An isoleucine in a cysteine-rich loop is the landmark of this site on a zinc-containing ferredoxin. Beside it lie a proline, a valine and a leucine, and aspartates ring this nonpolar patch. All structures and binding effects described here come from computation, and none has been measured.

Target: MAIDPQFTENRAQVDTHKGHDVWGPVEEPEKLGVHGTHVAVDFDICLADGACLEDCPVDVFEWVETPDHPESERKADPANETQCIDCMLCVDVCPVDAIDVDAGRA

Starting binder: SLRRERLRKMARAMKKFYKVYQKGKVDELTLEDLHEMFKDVDPEEFERFLEEIRKRDGGRNAEFLEQLREKFREYVRARRN

Backbone model:
Amino acid sequence: MAIDPQFTENRAQVDTHKGHDVWGPVEEPEKLGVHGTHVAVDFDICLADGACLEDCPVDVFEWVETPDHPESERKADPANETQCIDCMLCVDVCPVDAIDVDAGRA
Amino acid sequence: SLRRERLRKMARAMKKFYKVYQKGKVDELTLEDLHEMFKDVDPEEFERFLEEIRKRDGGRNAEFLEQLREKFREYVRARRN
């Protein structure tokens, strides 16, 4: 299972968080949506591997607590997506394909 | 895998540079600093990686990328001796 690269067409925008959008549906704690637009993380796929956060050269990602989520209880939030330089490292290193990056979406 | 390991080494080098760049202290980097920053990356691979990023970036981060490439090339020149 991988993030839908067309999520802005297939999902409703339902919230904002730290200046980035949240794309629904959201039904806590089991469904948390896709977070971000330029740099997007599907919180229902992310399993908190941490490679994206460790390897991002411009610190796009921050940990967010997600208690009782079935995949993991923290997620790599693209809190600083405006810093992204489109290097694609996070897409490549994510073991579950939870991340998509496309500057054209924003 | 070996490809992912190489990508992670390049990412770490960029991250070290980015932290110095954010503080406005790039001009204070010594050759020893550059060695510690870049010793684990393959020069030809890193040049290609930076060029691919420059192309995707479209100029948004041109100053950062230019300074990074300039300092990396300074390291490569010093390493030849």
């Amino acid at each position: 299972m991988a993030i839908d690269p067309q999520f802005t067409e297939n999902r409703a925008q339902v919230d904002t968080h730290k200046g980035h959008d949240v794309w629904g549906p959201v039904e806590e704690p089991e469904k948390l949506g896709v977070h971000g637009t330029h740099v997007a993380v599907d919180f229902d796929i992310c399993l908190a591997d941490g490679a994206c956060l460790e390897d991002c050269p411009v610190d796009v990602f921050e940990w967010v607590e997600t208690p009782d989520h079935p995949e993991s209880e923290r997620k790599a939030d693209p809190a600083n997506e405006t810093q992204c330089i489109d290097c694609m490292l996070c897409v490549d290193v994510c073991p579950v394909d939870a991340i998509d990056v496309d500057a054209g979406r924003a | 895998s070996l490809r992912r390991e190489r990508l992670r080494k390049m990412a770490r080098a960029m991250k070290k540079f980015y932290k110095v760049y954010q503080k406005g202290k790039v001009d204070e980097l010594t050759l020893e600093d550059l060695h510690e920053m870049f010793k684990d990356v393959d020069p030809e691979e890193f040049e290609r990686f930076l060029e691919e990023i420059r192309k995707r970036d479209g100029g948004r981060n041109a100053e950062f990328l230019e300074q990074l490439r300039e300092k990396f090339r300074e390291y490569v020149r010093a390493r030849r001796n």

The binder's first helix lays Leu7, Ala11, Met14 and Tyr18 across the target's Leu89, Pro57 and Val58, while its basic side chains meet target Asp55, Asp59 and Asp92. Its third helix and the following loop cover target Cys84 to Met88, including the landmark Ile85. Every mutation is in the binder, and each design is compared with the reference, the best design so far.

The first design has lysine in place of Arg4, phenylalanine in place of Leu7 and glutamine in place of Tyr18. It ranks far lower, with no dependable binding geometry. In the reference, Leu7 rests on target Leu89 and Tyr18 covers target Pro57 and Val58, so crowding the first spot or stripping the ring from the second may be responsible.

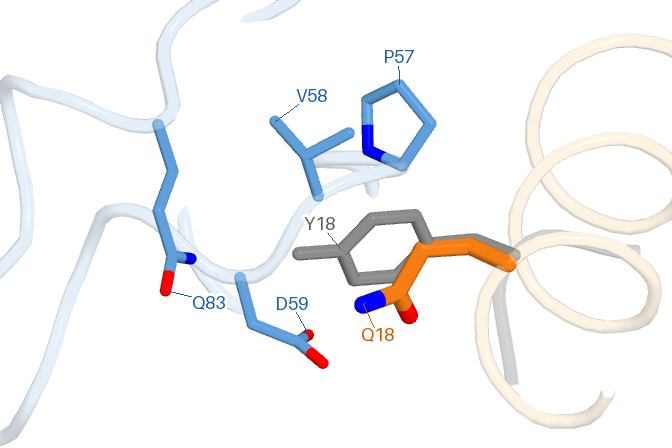
Glutamine in place of Tyr18 near target Pro57, Val58, Asp59 and Gln83, with the old side chain gray, the new one orange and the target blue. Throughout, dashed lines are the polar contacts of just the one model drawn; the text goes by what most predictions agree on, which may be fewer bonds.

With tyrosine in place of both Lys15 and Phe49, and aspartate in place of Ile53, predicted binding is much weaker. The complex is too uncertain to read. Tyrosine cannot reproduce the salt bridge from Lys15 to target Asp59, and aspartate brings charge to where Ile53 meets target Ile85 and Cys87.

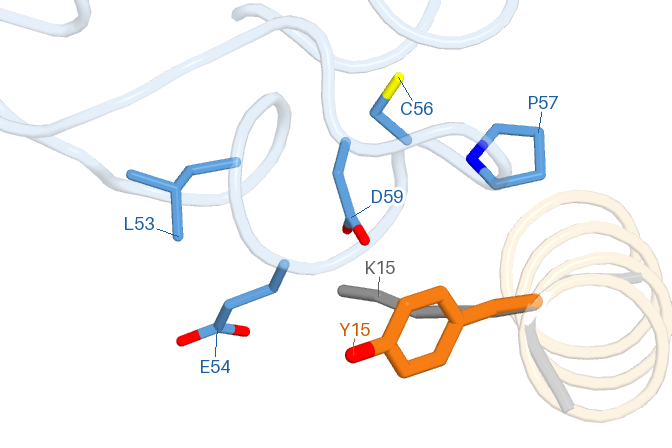
Tyrosine in place of Lys15, overlaid on the reference pose, near target Glu54, Pro57 and Asp59.

Glutamate in place of each of Arg3, Arg56 and Arg60 ranks lower. No reliable placement emerges. These arginines face target Asp92 and Asp86, so reversing their charge probably turns attraction into repulsion.

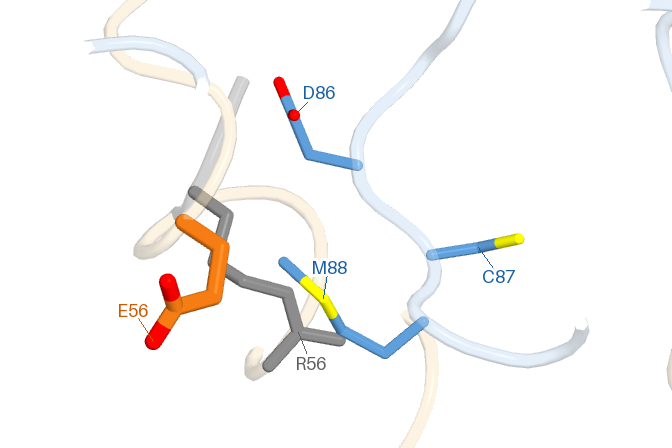
Glutamate in place of Arg56, beside target Asp86, Cys87 and Met88.

Phenylalanine in place of Arg4 and isoleucine in place of Lys15 give a design predicted to bind far more weakly. Its position on the target is unresolved. Neither new side chain can donate the hydrogen bonds that the originals make to the target backbone at Asp92 and Glu54.

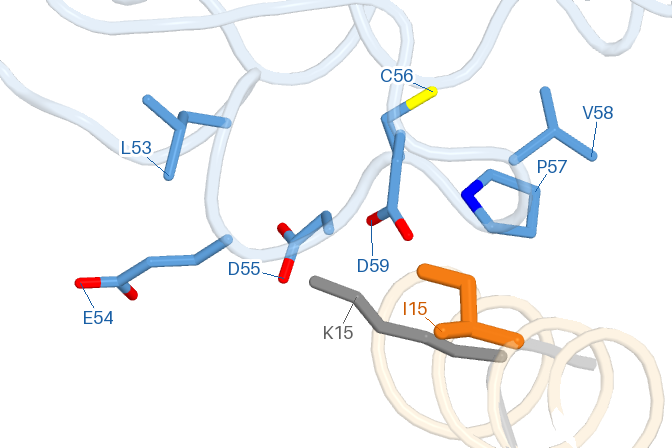
Isoleucine in place of Lys15, overlaid on the reference pose, near target Glu54, Pro57 and Asp59.

Next come tyrosine in place of Ala11 and lysine in place of Arg56, and the design ranks much lower. It has no convincing docked arrangement. Ala11 sits against target Asp55 and Leu89, where a ring may not fit, and lysine has fewer donors than Arg56 for the backbone of target Asp86 and Cys87.

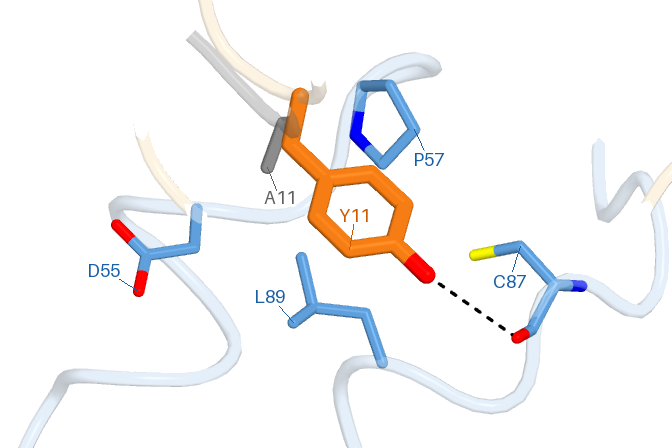
Tyrosine in place of Ala11, among target Asp55, Pro57, Cys87 and Leu89.

Tryptophan in place of Arg3, histidine in place of Lys15 and phenylalanine in place of Tyr18 rank far higher, making this the reference. His15 stays on target Pro57 and hydrogen-bonds to target Asp59 instead of forming a salt bridge. Phe18 keeps target Val58 and trades Pro57 for Asp59. Trp3 gives up the salt bridge to target Asp92 and finds no lasting partner. These contacts do not explain so large a gain.

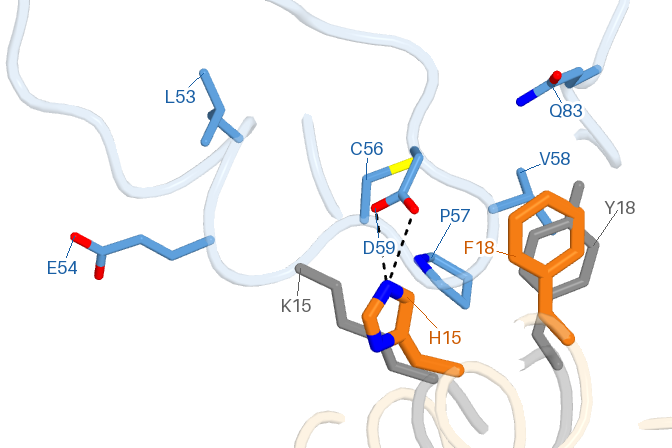
Histidine in place of Lys15 and phenylalanine in place of Tyr18, near target Pro57, Val58 and Asp59.

Tyrosine in place of Phe18, asparagine in place of Asp57 and glutamine in place of Asn61 leave predicted binding about level, and the reference stands. Tyr18 and Gln61 both hydrogen-bond to target Gln83, while Asn57 only grazes the target loop. Binder Arg60 loses its bond to the backbone of target Cys84, perhaps offsetting the gains.

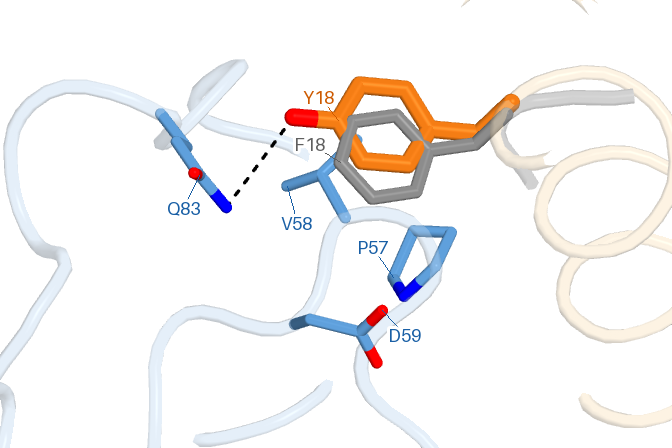
Tyrosine in place of Phe18, near target Val58, Asp59 and Gln83.

A design with lysine in place of His15, tyrosine in place of Phe18, histidine in place of Phe49 and asparagine in place of Asp57 is predicted to bind more tightly. It becomes the reference. Where Asp57 hardly reaches the target, Asn57 now lies on target Ile85 and hydrogen-bonds to Asp86 and the Cys84 backbone. A neutral amide plausibly suits this acidic loop, although the same mutation brings no net gain in the previous design. Lys15 regains the backbone of target Glu54, Tyr18 reaches target Gln83, and His49 remains marginal. Binder Arg4 gains a salt bridge to target Asp92 as Arg60 loses one to target Asp86.

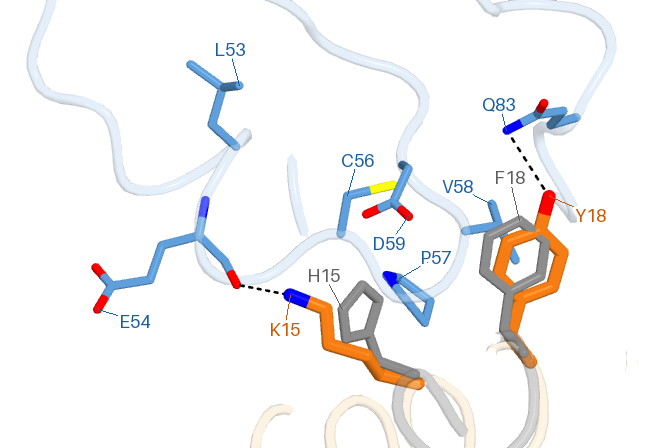
Lysine in place of His15 and tyrosine in place of Phe18, near target Glu54, Pro57, Val58 and Gln83.

Predicted binding is far weaker with leucine in place of Lys15, phenylalanine in place of Arg56 and tyrosine in place of Asn61. No trustworthy complex results. All three original side chains hydrogen-bond to the target backbone, Asn61 along Thr82 to Cys84, and greasier replacements probably leave those groups unsatisfied.

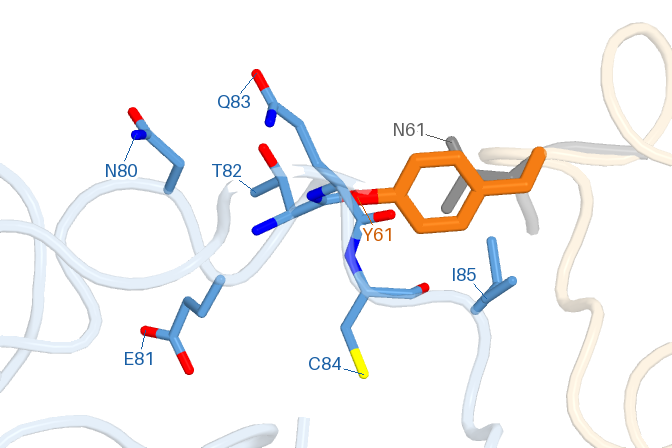
Tyrosine in place of Asn61, overlaid on the reference pose, beside target Thr82 to Ile85.

Asparagine in place of Tyr18, together with valine in place of Phe64, ranks much lower. Both rings cover target Val58 in the reference, and neither replacement does. Asn18 bonds to the backbone of target Pro57 and Val64 just brushes target Ile85, apparently poor compensation for the lost nonpolar packing.

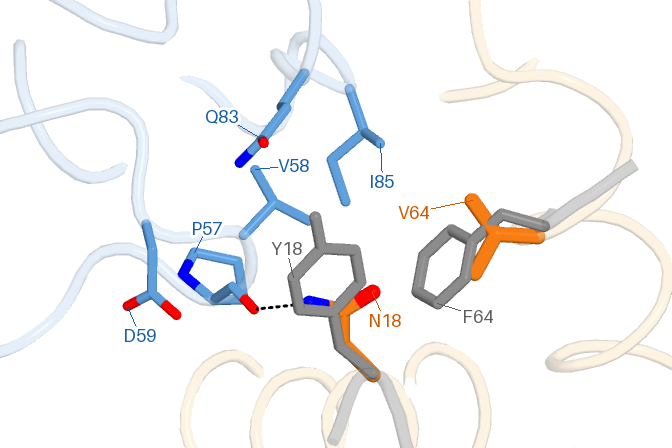
Asparagine in place of Tyr18 and valine in place of Phe64, around target Pro57, Val58 and Ile85.

Proline in place of Arg8, arginine in place of Lys15, alanine in place of Tyr18 and aspartate in place of Gln22 yield far weaker predicted binding. The binder's placement is uncertain. Proline cannot keep the salt bridge to target Asp55 and may distort the first helix, while alanine is probably too short to cover target Val58.

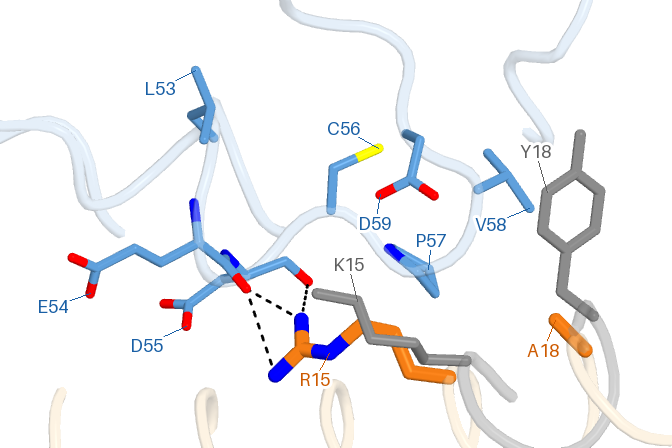
Arginine in place of Lys15 and alanine in place of Tyr18, near target Pro57, Val58 and Asp59.

The design with lysine in place of Arg8, leucine in place of Tyr18 and phenylalanine in place of Leu65 ranks far lower. No clear pose is found. The mutations preserve charge or hydrophobicity, which suggests that shape also matters against target Asp55, Val58 and Ile85, the respective partners of the original residues.

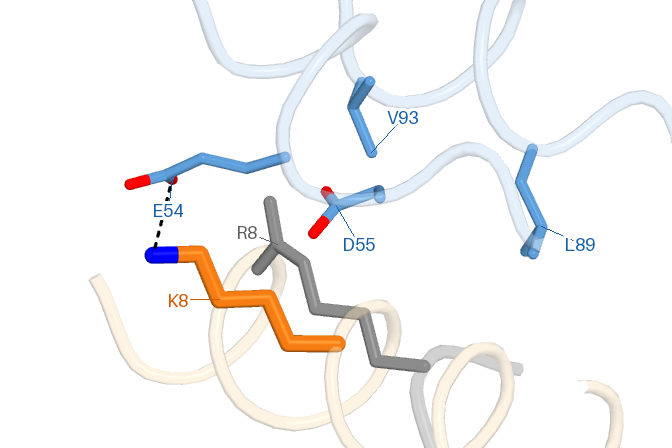
Lysine in place of Arg8, near target Asp55 and Leu89.

With arginine in place of both Lys15 and Lys25, predicted binding is stronger, and this design takes over as the reference. Arg15 keeps target Pro57, shifts its backbone hydrogen bond from target Glu54 to Cys56, and adds a salt bridge to target Asp59. Its broad guanidinium group can serve both partners at once. Position 25 makes no stable contact with either side chain, so Arg15 is the likelier cause, though it is not tested alone.

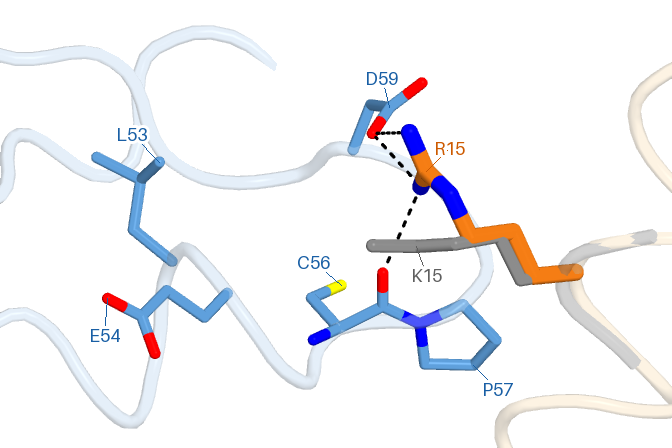
Arginine in place of Lys15, near target Glu54, Cys56, Pro57 and Asp59.

Glutamine in place of Leu7, alanine in place of Arg15, phenylalanine in place of Asn61 and tyrosine in place of Phe64 rank much lower. The interface cannot be modelled with confidence. The side chains that bond to target Asp59 and Cys84 are gone, and polar groups arrive at positions facing target Leu89, Val58 and Ile85; any of this could contribute.

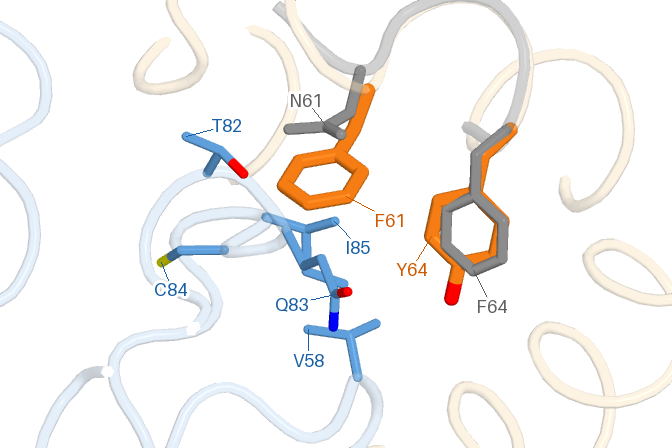
Phenylalanine in place of Asn61 and tyrosine in place of Phe64, overlaid on the reference pose, near target Val58, Cys84 and Ile85.

Given histidine in place of Ile53, glutamine in place of Asn61 and valine in place of both Arg56 and Phe64, the binder is predicted to bind far more weakly. It shifts on the target. Position 53 leaves target Ile85 and Cys87 for Met88 and Asp92, and Val56 loses touch. Gln61 lacks the bond to target Cys84, and Val64 misses target Val58.

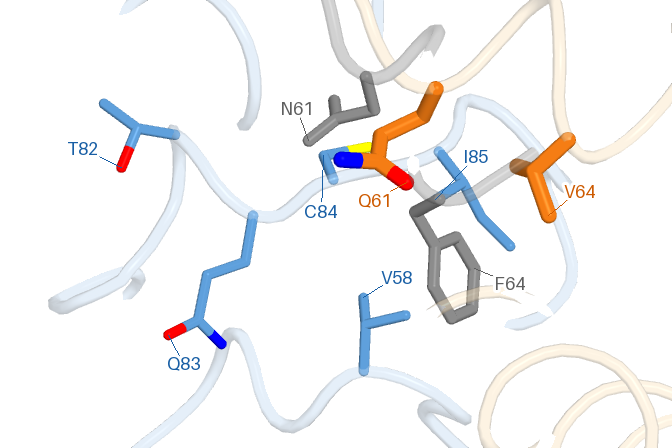
Glutamine in place of Asn61 and valine in place of Phe64, near target Val58, Cys84 and Ile85.

Threonine in place of Leu7, with lysine in place of both Arg8 and Arg56, ranks far lower. Thr7 still meets target Leu89, but Lys8 loses the salt bridge to target Asp55, and Lys56 keeps only target Met88, letting go of Asp86. Binder Arg4 also releases target Asp92. Positive charge alone seems insufficient without arginine's reach and hydrogen bonding.

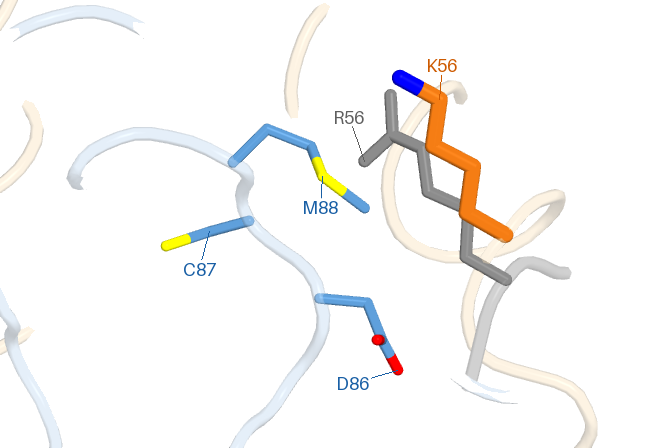
Lysine in place of Arg56, beside target Asp86, Cys87 and Met88.

Leucine in place of Arg60 and alanine in place of Phe64 make predicted binding much weaker. Leu60 loses the backbone bond to target Ala103 and merely skims target His38. Ala64 reaches neither target Val58 nor Ile85, probably leaving a gap. Binder Tyr18 picks up target Ile85 but loses its bond to Gln83.

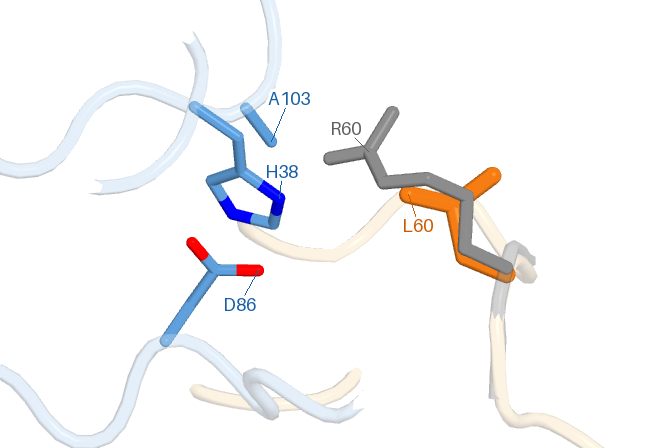
Leucine in place of Arg60, near target His38, Asp86 and Ala103.

The best design overall is the one that introduces Arg15 and Arg25, and it also carries Trp3, His49 and Asn57. It ranks far higher than the start, with a confidently predicted interface.

Final binder: SLWRERLRKMARAMRKFYKVYQKGRVDELTLEDLHEMFKDVDPEEFERHLEEIRKRNGGRNAEFLEQLREKFREYVRARRN

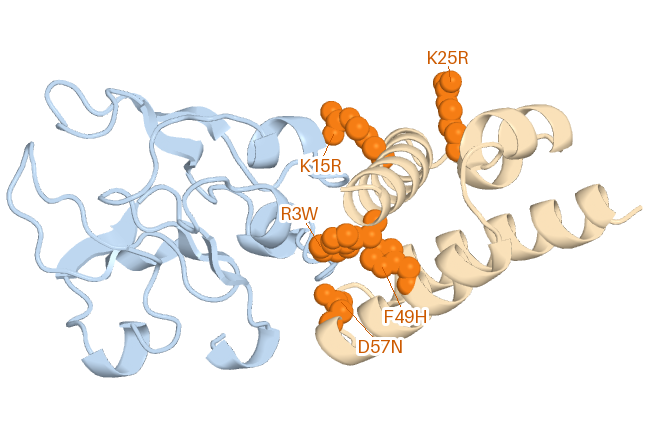
The final complex, with the target pale blue, the binder pale orange and the side chains that differ from the start as orange spheres.

Every design changes several residues, so lessons about single positions remain inferences. The predictions favor a nonpolar center: binder Met14, Ile53, Phe64 and Leu65 around target Ile85, aromatic rings at 18 and 64 over target Val58, Leu7 on target Leu89, and a small residue at 11. Around it they favor binder arginines at 4, 8, 15 and 56, facing target Asp92, Asp55, Asp59 and Asp86, with asparagines at 57 and 61 bonding to the backbone of target Cys84. They disfavor shrinking the rings, putting acidic groups against the aspartates, replacing backbone-binding side chains with hydrophobic ones, and treating lysine as equivalent to arginine at 4, 8 or 56.